# Shaping a minibinder against a bacterial four-helix bundle

The target is a bacterial four-helix bundle protein, or possibly one domain of it: MATIEKFEDIKSWQKARDLCKSINTLTNKSEFARDWSLKDQIKRSSGSSMDNIAEGFDRNSTKEFRQYLFISKASTSEVKSQLYRALDQEYITKDEFNKAFVLATDVSKLIGGLLNYLKDKNIRKIN

Its site is a helical surface with a small hydrophobic patch among charged side chains. The starting binder has 86 residues: MAKKKSDDKELTAAEQARLESLVDRLQAFDDDVRAGRGSRSAERRADRLMAEALEILDDYDFDEDDELTARFYRLYARALRRKRAR

Structure prediction before any mutation:
């Protein structure tokens, strides 16, 4: 059974990294890039989704880790809302929206699973 | 002291009411900031409210989809991003 020895092993972090890559690609499209405010907001939210998982893992307690995971989950929800704003402004296509939205949804689900795992501090392992 | 680390994993009625009040006040502050009416004193007050909410939440294991907790962490994440943007 695999154990988590470093934050790069965490599935939600890996998926949040994929989300960040998708957001970076989308925000470099010419119309999106010109909206500096929304671009800045969604890049910060997606970065927060990714980085808080890593920061939480490096804490010494499960309580602190769970707190950072809740922050990450909330930031992921902000990304989902901002994707609607980008879609409504026609900065991204419906297909681009759907792909990024699925990534954000997957991040949220994986964080939720990890939160549930950490609720019971027993030796259950994430596979 | 008897309330911390409760085995039944439920907030007392008083804790529930206080957390709801804290979250409502934090929502009001967030609304003011988004409308351009924020101030340093209001921000310091919000920081104290967030710390109090975290103390209440620290004693219990909440489900990942608990509505009140989700409302709080959304506000908390926004507050952290505001501080980092400065």

The binder's helix 3 covers target F70 and I71, helix 2 meets target K63 and Q67, and the loop between them reaches target R66 and K119. All structures and binding effects here come from computation, with nothing measured. Mutations are always in the binder, and each mutant is built on the running best and compared with it.

## The loop and its flanking helices

Binder D61 forms a salt bridge with target R66 and leans on K119, while binder R78 pairs with target E78. What does D61F+R78H do? It brings a predicted loss, and the binder can no longer be placed reliably. Removing two charged partners is a plausible cause, though their shares cannot be separated.

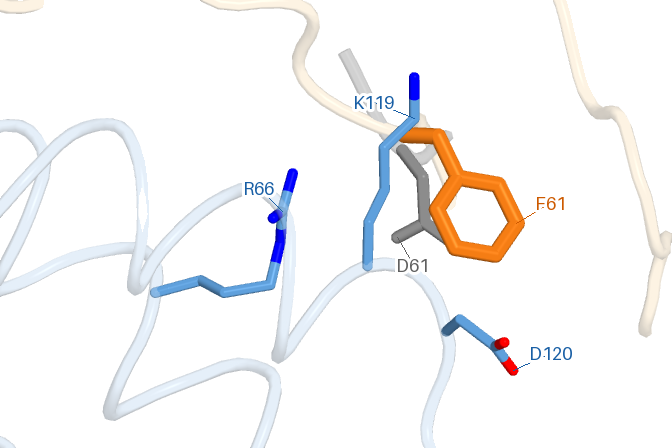
D61F overlaid on the earlier pose, with the old side chain gray, the new one orange, and target R66, K119 and D120 blue. Here and below, any dashes link polar atoms that lie close in one sampled model; a bond that most other predictions lack is treated as absent in the text.

In helix 2, L54 rests against target Q67. How does L54F fare? It is a poorer predicted binder, with an uncertain pose. The larger, rigid ring may fit less easily than leucine.

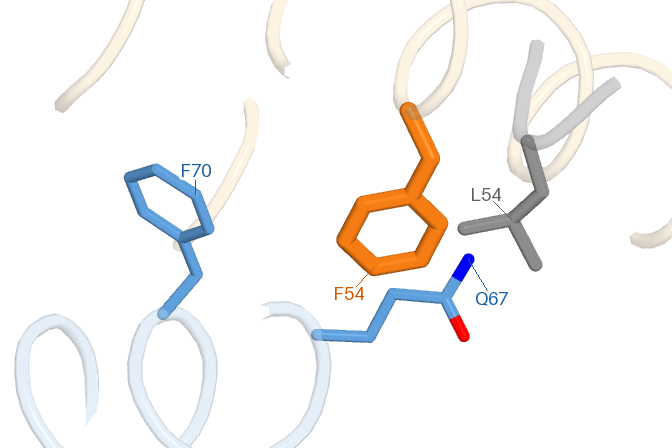
L54F beside target Q67 and F70.

L80, in helix 3, lies against target I71. What happens when L80Q makes it polar? The predicted gain is large, and this mutant becomes the running best. Glutamine hydrogen-bonds to target N52, suggesting that this position is better served by a polar partner than by the hydrophobic patch.

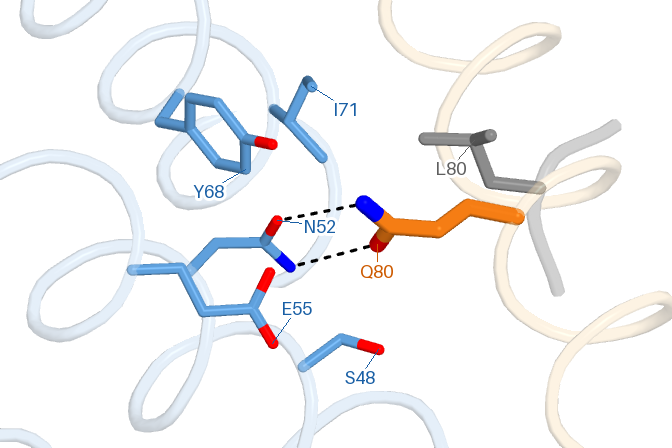
L80Q among target S48, N52, E55 and I71.

Loop residue E64 now lies against target K73, G112 and L115, R74 in helix 3 touches target E78, and L57 in helix 2 has no lasting contact. What comes of L57I+E64A+R74A? It is a better predicted binder, and all three mutations carry forward. A64 stays against target G112 and L115 and adds a backbone hydrogen bond to N116, while the other two make little or no contact. A small residue may let the loop settle closer, but no mutation is isolated.

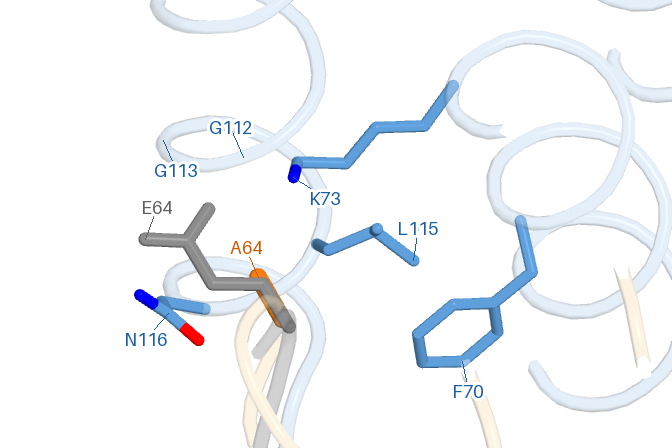
E64A near target K73, G112, L115 and N116.

## Around target E78, R66 and Q67

R81, in helix 3, runs along target R44, S45 and S48, hydrogen-bonds to S75 and forms a salt bridge with E78. Binder L54 now only grazes target Q67. Where does L54F+R81K lead? To a large predicted loss, with no dependable pose. Lysine keeps the charge but has less reach and fewer hydrogen-bond donors, which may compound the cost of the ring.

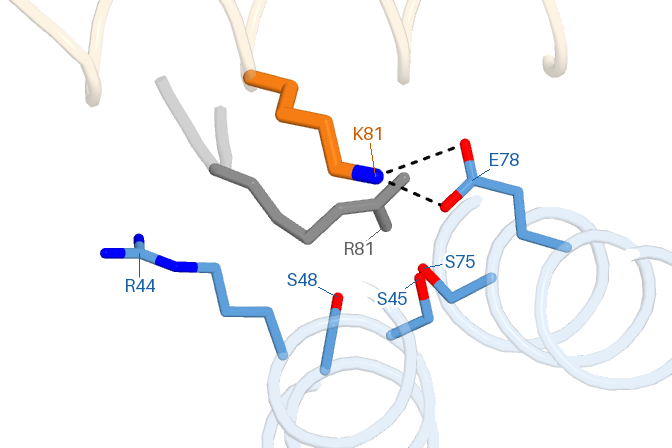
R81K with target R44, S45, S48, S75 and E78.

Loop residue D63 pairs with target K119, binder R78 brushes target E78, and R81 holds the network just described. What about D63S+R78H+R81K? This is a far poorer predicted binder whose placement is unresolved. Altering charged contacts at both ends of the interface may be responsible.

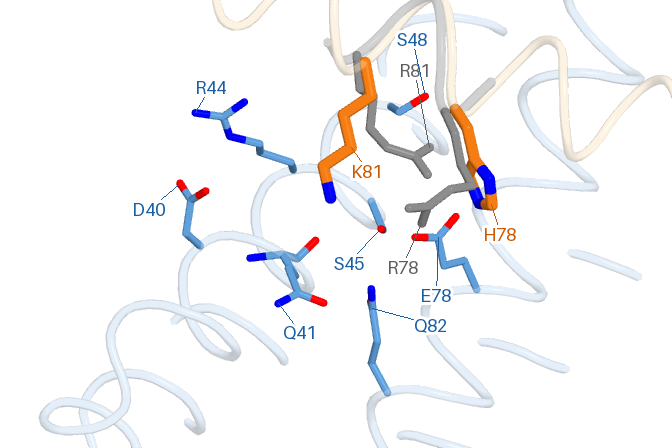
R81K and R78H overlaid on the earlier pose, near target R44, S48 and E78.

F62, in the loop, makes a backbone hydrogen bond to target R66. How does the design respond to F62P? With a large predicted loss and no clear docking position. Proline restricts the backbone, perhaps in a way this version of the binder cannot accommodate.

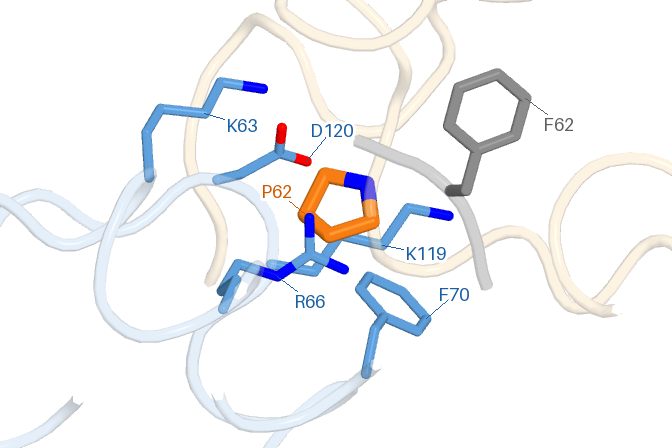
F62P overlaid on the earlier pose, near target K63, R66 and F70.

L54 still just grazes target Q67. What does L54F do alone on this running best? The result is a predicted loss. F54 finds no stable partner, and contacts shift elsewhere. Binder D58, T69 and Y73 gain packing, but binder Y60 and D61 lose bonds to target K63, and Q80 loses target N52. The ring seems to nudge the binder away from useful polar contacts.

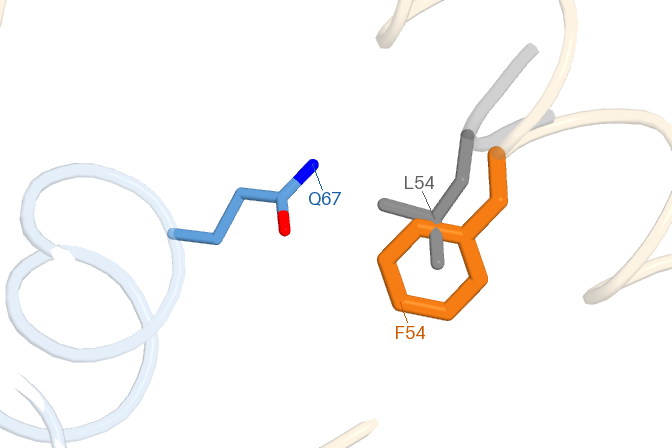
L54F beside target Q67.

## Along helix 3 and back to the loop

Y76, in helix 3, sits on target I71, and R81 still links target S75 and E78. What should we expect from Y76M+R81K? It is a better predicted binder and becomes the running best. M76 keeps target I71, K81 keeps target R44, S75 and E78, and binder Y73 gains target Q67. Flexible methionine may help the helix settle. Neither mutation is tested alone, but lysine is evidently acceptable in this company.

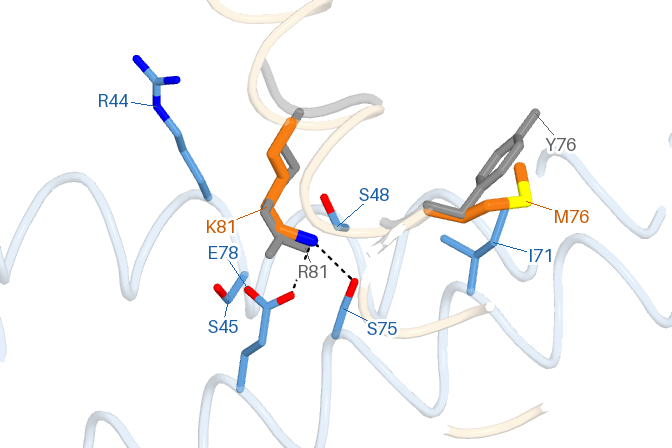
R81K and Y76M with target R44, I71, S75 and E78.

A42, in helix 2, has no regular target contact, and R78 hardly reaches target E78. What follows from A42G+R78H? A predicted loss, even though H78 hydrogen-bonds to target E78. Glycine may weaken the helix, or the lost positive charge may matter.

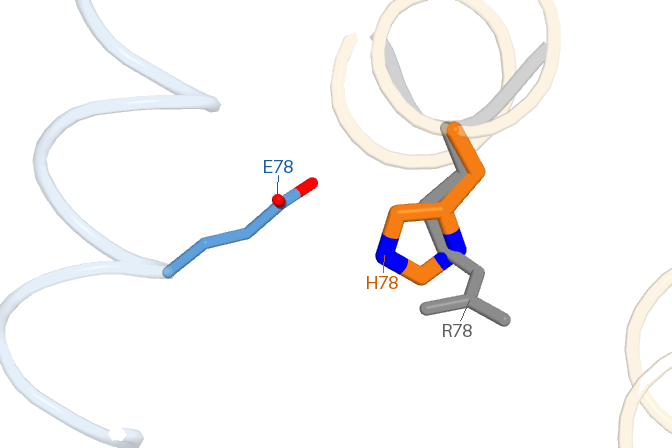
R78H beside target E78.

D61 pairs with target K63 and R66 and touches K119, but lies near the like-charged target D120. A64 holds target G112, L115 and N116, and A85, late in helix 3, skims target R44. How does D61P+A64E+A85R compare? It is a poorer predicted binder. E64 and R85 gain salt bridges to target K73 and D40, respectively, but P61 keeps only target K119, the bond to target N116 disappears, and R85 sits against the positive target R44. These costs apparently outweigh the new bridges.

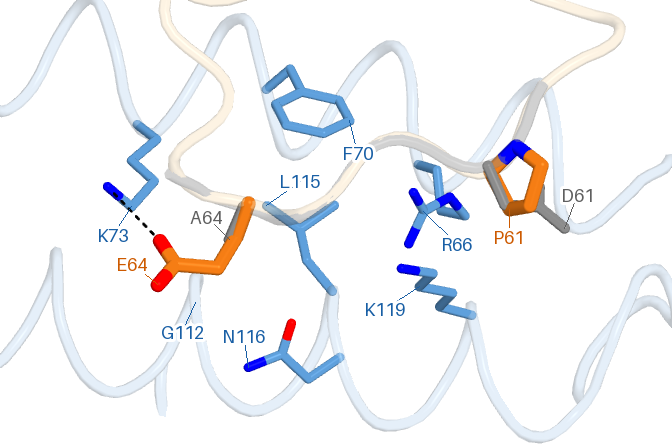
A64E and D61P with target R66, K73, N116 and K119.

A70, in helix 3, makes no persistent contact with the target. Does A70S matter? Predicted binding is essentially unchanged, and alanine stays. Serine finds no partner either, which probably explains the indifference.

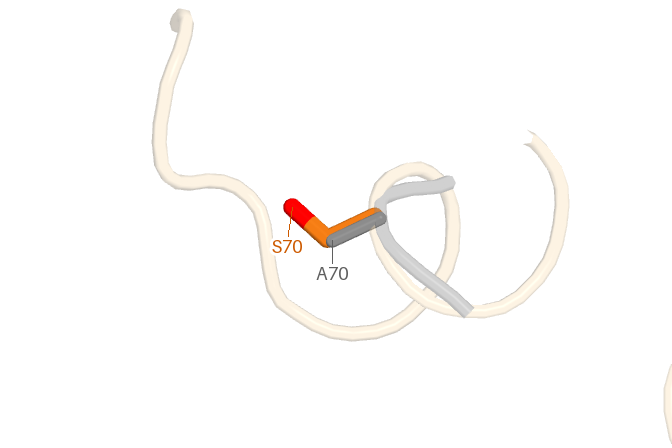
A70S, with no target residue close enough to draw.

Further along helix 3, R84 forms a salt bridge with target E55, while R78 only brushes target E78. What is the effect of R78K+R84A? There is a predicted loss. K78 remains marginal and A84 has no partner, so the missing bridge is the likelier cause.

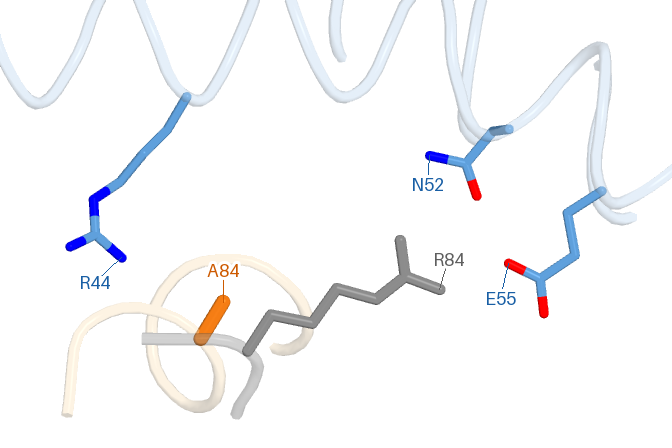
R84A with target R44, N52 and E55.

With A64 against target G112, L115 and N116, and R84 paired with target E55, what does A64M+R84H bring? A large predicted loss. M64 moves to target F70 and K73, H84 loses the bridge, and binder F62 loses its backbone bond to target R66. Methionine's bulk may displace the loop just as helix 3 loses an anchor.

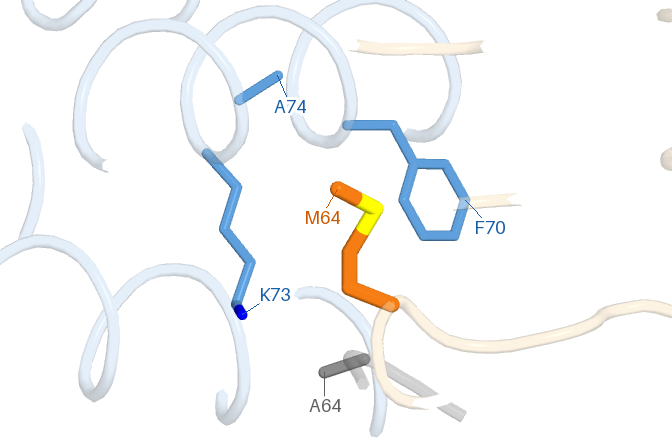
A64M near target F70, K73 and A74, with the old binder overlaid on the new pose.

## Around target F70 and I71

D61 still sits among target K63, R66, K119 and D120, and F62 bonds through its backbone to target R66. How does D61N+F62P turn out? It is a better predicted binder and takes over as the running best. N61 hydrogen-bonds to target R66 and the backbone of K119. P62 keeps the backbone bond and, along with binder T69, gains contact with target F70. A neutral amide plausibly relieves repulsion from target D120. Proline's effect seems to depend on context, though positions 76 and 81 have also changed since it was tried alone.

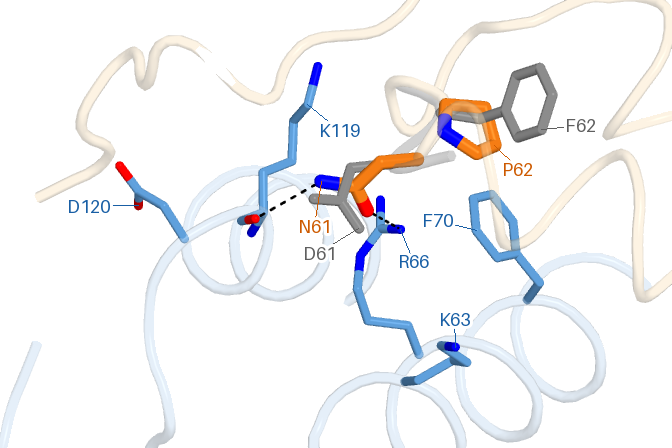
D61N and F62P with target R66, F70, K119 and D120.

M1 and K3, in the binder's opening tail, have no stable target contacts, while M76 rests on target I71. What does M1V+K3S+M76P do? It gives a far poorer predicted binder with no trustworthy pose. Proline inside helix 3 is the likeliest cause, since it interrupts helical hydrogen bonding.

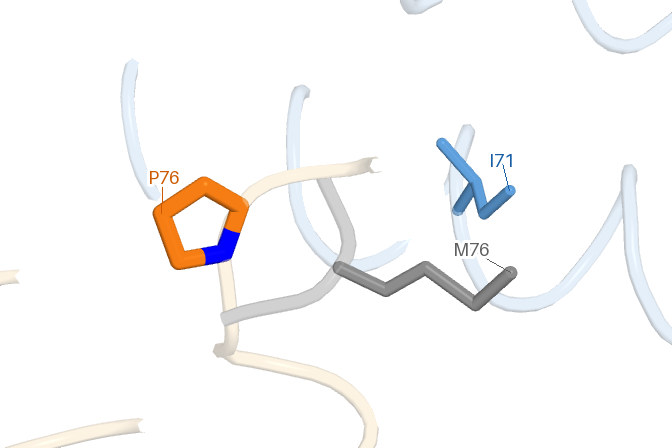
M76P overlaid on the earlier pose, beside target I71.

## The whole interface

The best design overall carries L57I+D61N+F62P+E64A+R74A+Y76M+L80Q+R81K and is a far better predicted binder than the start: MAKKKSDDKELTAAEQARLESLVDRLQAFDDDVRAGRGSRSAERRADRLMAEALEIIDDYNPDADDELTARFYALMARAQKRKRAR

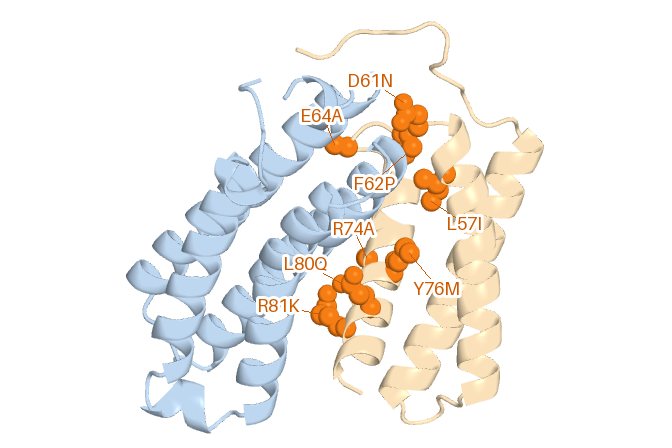
The final complex, with the target pale blue, the binder pale orange and the changed side chains as orange spheres.

What does this target want from a binder? The predictions favor covering target F70 and I71 with the nonpolar surfaces of binder P62, T69, Y73 and M76. Beyond that patch they favor polar partners: glutamine at 80 for target N52, the only gain traced to a single mutation, and positive side chains at 81 and 84 for target E78 and E55. In the loop, they favor a neutral amide at 61 beside the proline and a small residue at 64 against target G112 and L115, with the acid at 63 retained for target K119.

They disfavor phenylalanine at 54 and, on the evidence of combined mutations, longer side chains at 64, histidine at 78, loss of the charge at 84 and proline within helix 3.